# Reading a minibinder's interface with ribosome-binding factor A

The starting design is a 66-residue minibinder whose two helices lie against ribosome-binding factor A from the PVC group of bacteria.

Target sequence: MSIDRLERVNALLRREIAEAVPTVMSNEGIDCAAVTITQVRVARNLRNATVSVSILGHERERGAMMRKLAHRHAEFQRLINRDMKLKYTPVLHFVLDPSIEKGDHILDILDKLPPLPDAADDPSPANSADVDEEG

Starting binder: DPGLTLAERERRRLYRVRSRHARHRALERLARKGFPAEDPSDLPPAARAAFDLAMELFREEFEAEQ

Computed backbone of the complex, before any changes:
């Protein structure tokens, strides 16, 4: 399969898997709105696909959410096959997208900005800096 | 979009995903500094300016990854 055709398959699979998440995961008790399928990479033989996933927030629950997605791989594969009418449906391997935190060092500038005047106007009892100190 | 290749459309989509996560984390950082907001439009002007700068720099770094 040509590289261009493989890239089209990747994009189609990503869309189909993303659209299937709410259906497949509806009874798993996870926040499906926080789940994004960021990339799909199908092997050239079309037998395996890596599904890169990002999860917005939910830091402590990400591992469990990923395991639930992977547990339902057969249902994802059935819906994809139905919708795309594939002769063979690739085996799906779900992984967290490691690139989602690229650029987080840019956000460090928010920690270094001077205190904002609106925060200083808060009339709360914590008008002293001692209340906000953390060691 | 008529003027974009598949690769360019996928790159733009990836930017939208990454920026959504970066905005979420930026708002979390600002909330920890005393400016809780669910949306950037709810931030006070100085916090909004800091947020906008961070997101502009984030976009520039993403574009430089090419």
């Amino acid at each position: 399969m040509s590289i261009d055709r493989l890239e089209r398959v990747n994009a189609l699979l990503r869309r189909e898997i993303a659209e299937a998440v709410p259906t497949v995961m509806s009874n798993e008790g996870i926040d499906c709105a926080a789940v994004t399928i960021t990339q799909v990479r199908v092997a050239r033989n079309l037998r395996n696909a890596t599904v890169s996933v990002s999860i917005l927030g939910h830091e402590r629950e990400r591992g469990a959410m990923m395991r639930k997605l992977a547990h339902r791989h057969a249902e994802f594969q059935r819906l994809i096959n139905r919708d795309m009418k594939l002769k063979y449906t690739p085996v799906l391997h779900f992984v967290l997208d490691p690139s989602i935190e690229k650029g987080d060092h840019i956000l460090d500038i928010l920690d270094k900005l001077p205190p904002l005047p609106d925060a200083a106007d808060d009339p709360s009892p914590a008008n002293s800096a001692d209340v906000d100190e953390e060691g | 979009d008529p003027g974009l290749t598949l690769a360019e459309r996928e790159r733009r989509r990836l930017y939208r995903v990454r920026s959504r996560h970066a905005r979420h984390r930026a708002l979390e950082r600002l909330a920890r500094k005393g400016f809780p907001a669910e949306d950037p439009s709810d931030l006070p002007p100085a916090a909004r300016a800091a947020f906008d700068l961070a997101m502009e720099l984030f976009r520039e770094e993403f574009e430089a990854e090419q």

The binder's first helix runs from the target's N-terminal helix, across its strands, to a helical stretch around target Ile100 and Leu107. The second helix rests against that same stretch.

All structures here are modeled, so every effect on binding is a prediction rather than a measurement. Each variant is compared with its parent, the best design up to that point.

## F35I

Binder Phe35, in the loop between the helices, touches target Leu116 and Ala119. What happens with a smaller isoleucine?

Prediction: Computed binding is about the same, and the parent stays. Ile35 keeps only the Leu116 contact, suggesting that this spot does not require a ring.

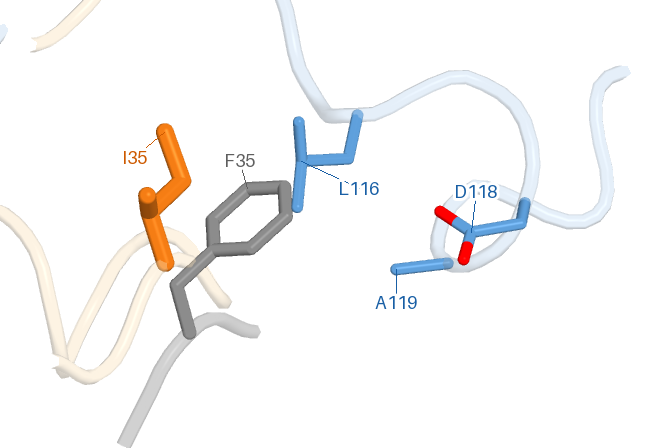
F35I beside target Leu116, Asp118 and Ala119, with the old side chain gray, the new one orange and target residues blue. The close-ups each come from a single predicted structure, whose polar contacts are dashed; the text counts only contacts that most of the models share.

## H21K

Binder His21 hydrogen-bonds to target Ser54 and nestles against Ile55, Leu56 and Ile100. How does lysine fare here?

Prediction: The variant underperforms in silico and is dropped. Its position on the target is uncertain, but a flexible, charged chain may suit this largely nonpolar site less well than a compact ring.

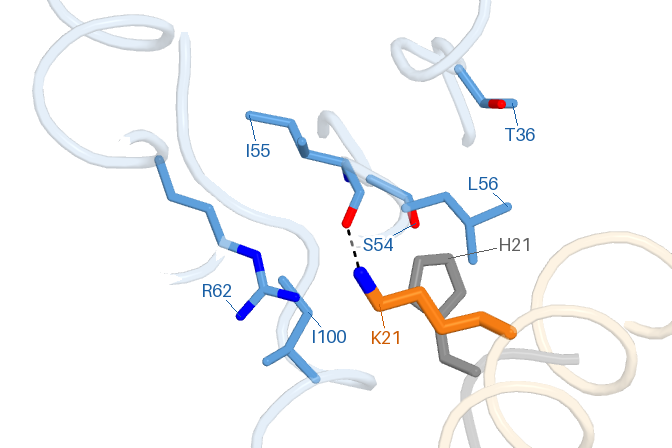
H21K with target Thr36, Ser54, Ile55, Leu56, Arg62 and Ile100.

## R13Q

Binder Arg13 hydrogen-bonds to the backbone of target Thr38 while lying against Arg14, another positive charge. What does neutral glutamine do?

Prediction: Predicted affinity is essentially unchanged, so the parent is kept. Gln13 only grazes target Arg14 and Thr36. Relief from repulsion may offset the lost hydrogen bond and packing.

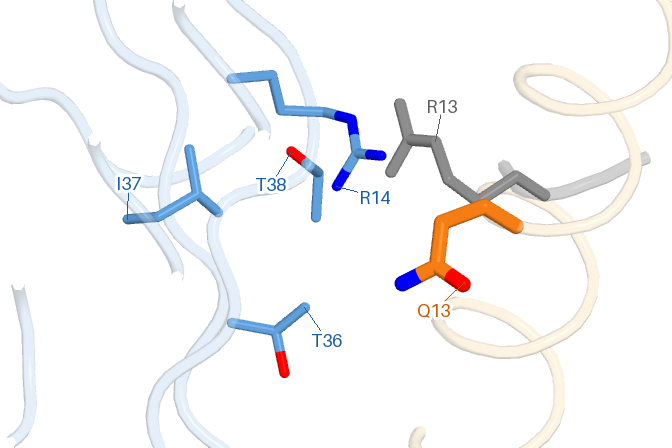
R13Q with target Arg14, Thr36, Ile37 and Thr38.

## H21Y/P44Y

Binder His21 sits by target Ser54, Ile55, Leu56 and Ile100, while binder Pro44, in the loop, touches target Asp118. What if both become tyrosine?

Prediction: This is expected to be a much weaker binder and is set aside. It has no reliable modeled placement. Tyrosine might crowd the His21 site, or losing proline might loosen the loop, but the effects cannot be separated.

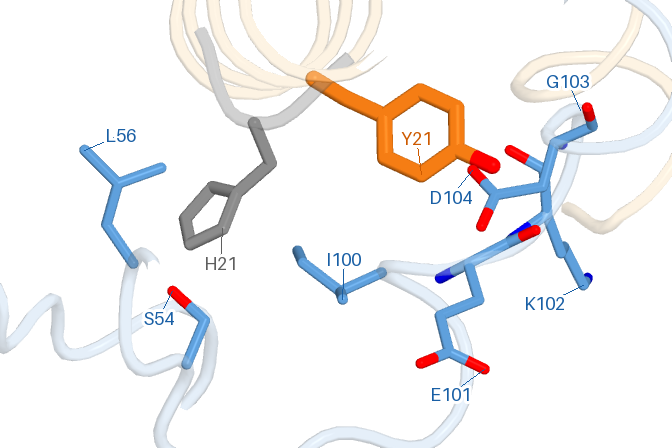
H21Y, overlaid on the parent's pose, with target Ser54, Leu56 and Ile100 through Asp104.

## R29Y

Binder Arg29, in the first helix, forms salt bridges with target Asp108 and Asp111 and hydrogen-bonds to the Leu107 backbone. How does an uncharged aromatic residue compare?

Prediction: Predicted affinity increases, and this variant becomes the parent. Tyr29 lies against target Leu107, Leu110 and Asp111, hydrogen-bonding to the aspartate's side chain and backbone. A ring with a polar tip seems to suit this mixed surface.

The binder also shifts, which may contribute. Its Leu14 reaches target Gln39 and its Arg18 pairs with target Asp97, while some packing against target Ile109 and Leu110 is lost.

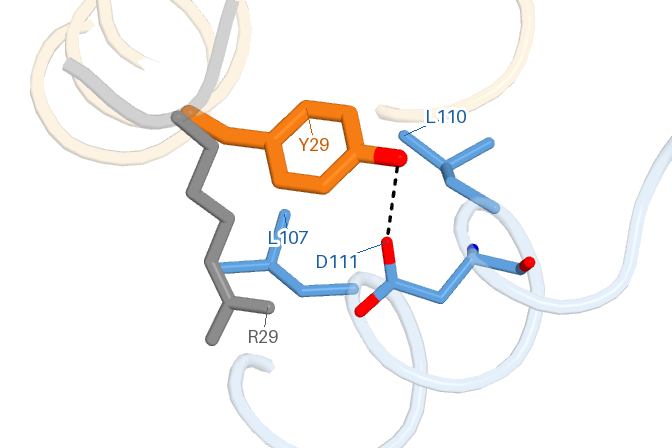
R29Y with target Leu107, Leu110 and Asp111, the old binder overlaid on the new pose.

## E61L

Binder Glu61, in the second helix, now only brushes target Lys102. What comes of making it leucine?

Prediction: Computed binding holds roughly steady, and Glu61 stays. Leu61 meets target Lys102 and Ile106, and binder Phe58 gains contact with target Gly103, Ile106 and Leu107. The contacts do not explain why this extra packing brings no gain.

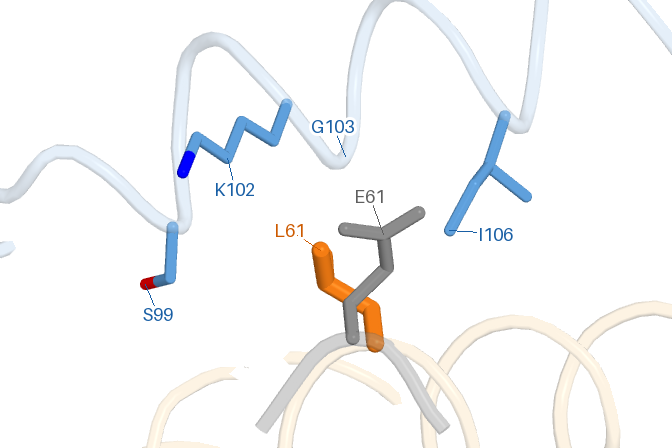
E61L with target Ser99, Lys102, Gly103 and Ile106.

## R13Y

Binder Arg13 still bonds to the backbone of target Thr38, close to the like charge of Arg14. What does tyrosine make of this site?

Prediction: The variant outperforms its parent in silico, and R13Y is carried forward. Tyr13 rests on target Arg14 and Thr38 and hydrogen-bonds to Arg14 and the Ile37 backbone. Glutamine also removes the repulsion, so tyrosine's advantage probably lies in filling the site as well.

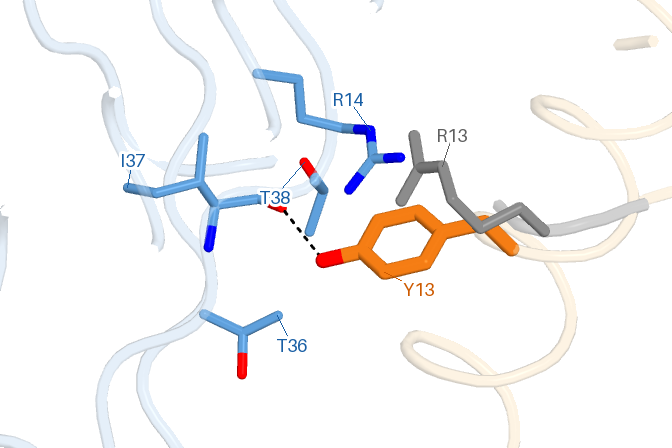
R13Y with target Arg14, Thr36, Ile37 and Thr38.

## E10T

Binder Glu10, early in the first helix, touches target Ala11 and forms a salt bridge with Arg14. What follows from substituting threonine?

Prediction: Computed binding goes down sharply, so Glu10 is retained. No dependable bound arrangement emerges. Short, beta-branched threonine may fail to reach the target or may destabilize the helix.

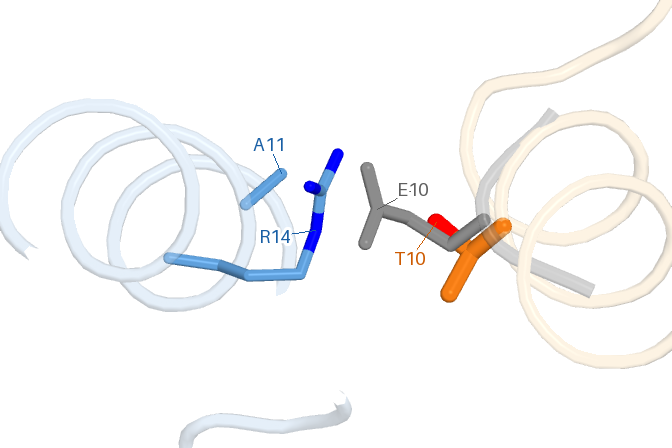
E10T, overlaid on the parent's pose, with target Ala11 and Arg14.

## A22F/R25Q

In the first helix, binder Ala22 has no consistent target contact. Binder Arg25 bonds to the backbone of target Ile100, touches Gly103 and pairs with Asp104, but lies near positive Arg62. How do phenylalanine and glutamine perform together?

Prediction: The variant is expected to be a much stronger binder and becomes the parent. Phe22 covers target Gly103, Ile106 and Leu107, while Gln25 hydrogen-bonds to target Asp104 and the Ile100 backbone. Burying nonpolar surface and easing repulsion could both help, and neither substitution can be credited alone.

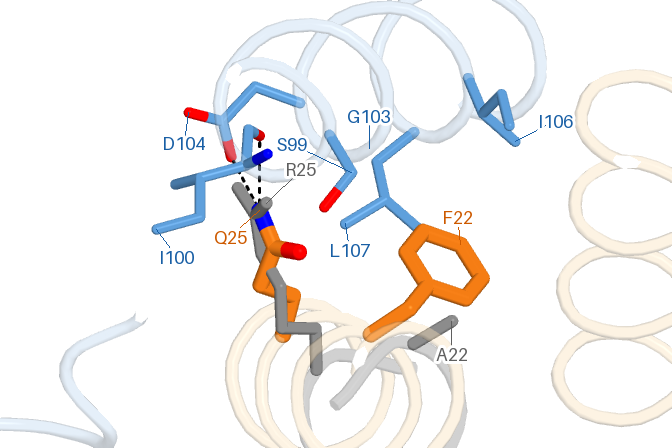
A22F/R25Q with target Ser99, Ile100, Gly103, Asp104, Ile106 and Leu107.

## R18A

Binder Arg18, midway along the first helix, forms a salt bridge with target Asp97 and leans on Ser99. What if it is trimmed to alanine?

Prediction: Predicted affinity decreases steeply, and the parent stands. Ala18 makes no lasting target contact, and binder Tyr13 and Gln25 lose their respective contacts with target Thr38 and Ile100. Arginine may help seat the whole helix.

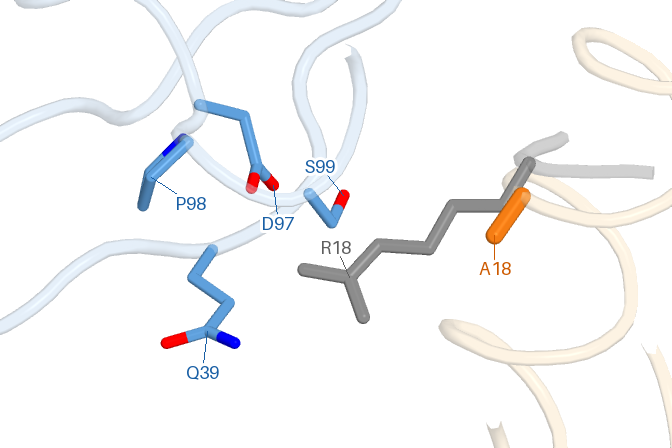
R18A with target Gln39, Asp97, Pro98 and Ser99.

## V17I/R18K

Binder Val17 rests on target strand residues Thr36 and Thr38, while binder Arg18 engages target Asp97 and Ser99. What is the effect of two conservative substitutions?

Prediction: The pair underperforms by a wide margin in silico and is not kept. Lys18 preserves arginine's contacts, including the salt bridge, but binder Ile17 and Tyr13 lose target Thr38, and binder Leu14 loses target Gln39. Isoleucine's bulk or lysine's different geometry could be disturbing the fit along the strands.

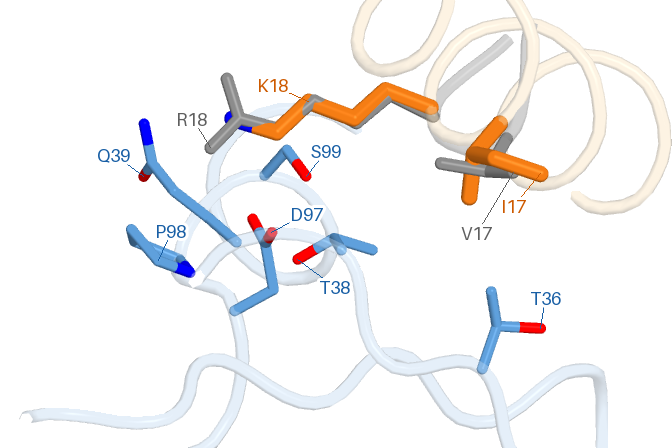
V17I/R18K with target Thr36, Thr38, Gln39, Asp97, Pro98 and Ser99.

## Y29E

Binder Tyr29 contacts target Leu107 and Leu110 and hydrogen-bonds to Asp111. How does glutamate behave in its place?

Prediction: The substitution is expected to reduce affinity, so Tyr29 stays. Glu29 gives up the leucine contacts and brings a negative charge near target Asp111, which also loses its salt bridge to binder Lys33. Lost packing and repulsion may both contribute.

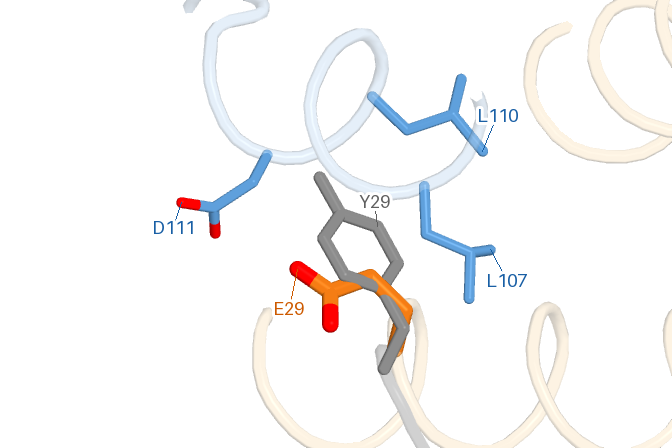
Y29E with target Leu107, Leu110 and Asp111.

## E61D

Binder Glu61 makes only glancing contact with target Lys102 and Ile106. Does shortening it to aspartate matter?

Prediction: The variant performs about like its parent in silico and is not adopted. Asp61 skims the same residues. Taken with the leucine result, this suggests a tolerant position at the interface's edge.

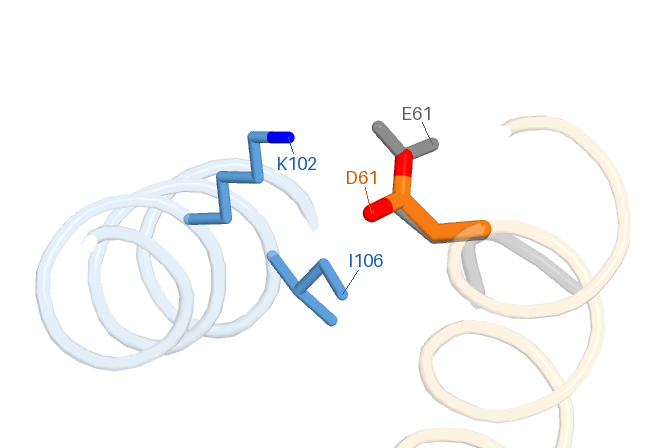
E61D with target Lys102 and Ile106.

## Y29M

Binder Tyr29 offers packing to target Leu107 and Leu110 and a hydrogen bond to Asp111. What about flexible, nonpolar methionine?

Prediction: Computed binding goes down a long way, and the parent is kept. Met29 touches only target Asp111, without a hydrogen bond, so hydrophobicity alone apparently cannot replace tyrosine's shape and hydroxyl. The contacts leave unclear why methionine fares worse than glutamate.

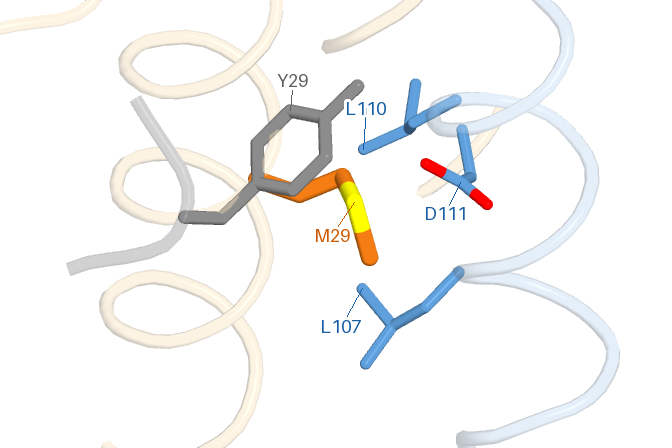
Y29M with target Leu107, Leu110 and Asp111.

## E10M

Binder Glu10 lies against target Ala11 and pairs with Arg14. What happens when methionine takes over?

Prediction: Predicted affinity hardly moves, and Glu10 remains. Met10 keeps the Ala11 contact without the salt bridge. The charge therefore looks dispensable, and threonine's result more likely reflects its short reach or poor fit in a helix.

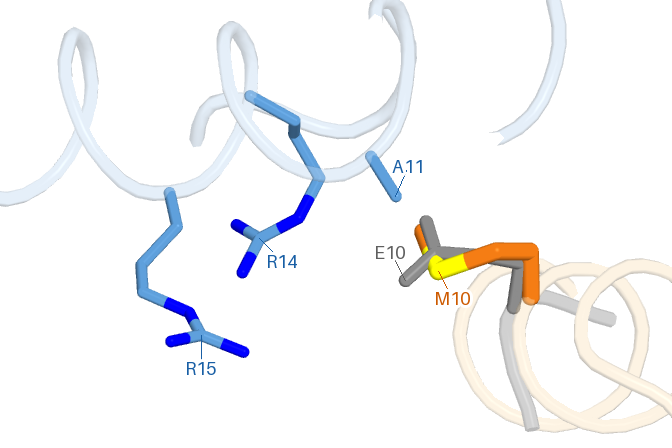
E10M with target Ala11, Arg14 and Arg15.

## F22Y

Binder Phe22 sits over target Gly103, Ile106 and Leu107. What does adding a hydroxyl do?

Prediction: The variant is expected to be a weaker binder, so Phe22 stays. Tyr22 touches target Ser99 and Gly103 but leaves Ile106 and Leu107. The hydroxyl, costly to bury, may steer the ring off the nonpolar patch.

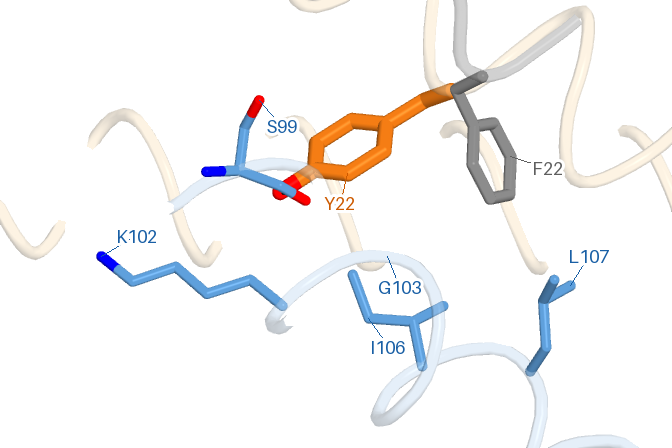
F22Y with target Ser99, Lys102, Gly103, Ile106 and Leu107.

## The resulting design and what the target wants

The best design overall carries R13Y/A22F/R25Q/R29Y and is expected to be a much stronger binder than the starting design.

Final binder: DPGLTLAERERRYLYRVRSRHFRHQALEYLARKGFPAEDPSDLPPAARAAFDLAMELFREEFEAEQ

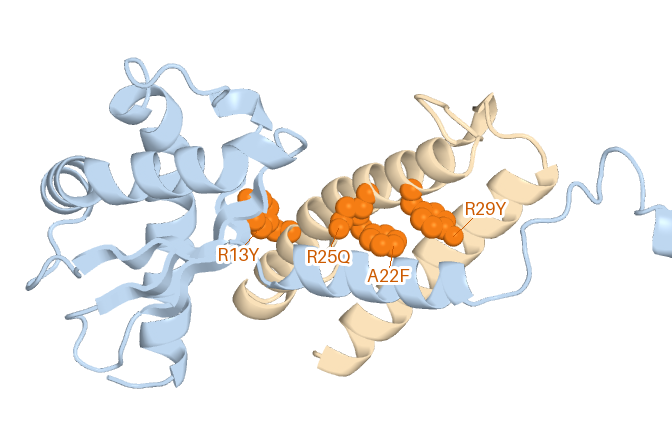
The final complex, with the target pale blue, the binder pale orange and side chains that differ from the start as orange spheres.

The predictions favor an interface carried by the binder's first helix, with aromatic residues matched to their surroundings. Tyrosine suits position 13, against target Arg14 and the nearby strand, and position 29, against target Leu107, Leu110 and Asp111. Both sites offer packing and hydrogen bonds. At position 22, facing target Ile106 and Leu107, phenylalanine is preferred, accompanied by a neutral Gln25 whose separate contribution is untested.

The predictions also favor keeping binder His21 by target Leu56 and Ile100, binder Val17 and Arg18 together by target Thr38 and Asp97, and a long, helix-friendly side chain at position 10. Binder positions 35 and 61 tolerate the substitutions tried.

They disfavor threonine at binder position 10, alanine at 18, lysine at 21, tyrosine at 22, and glutamate or methionine at 29, along with the pairs V17I/R18K and H21Y/P44Y.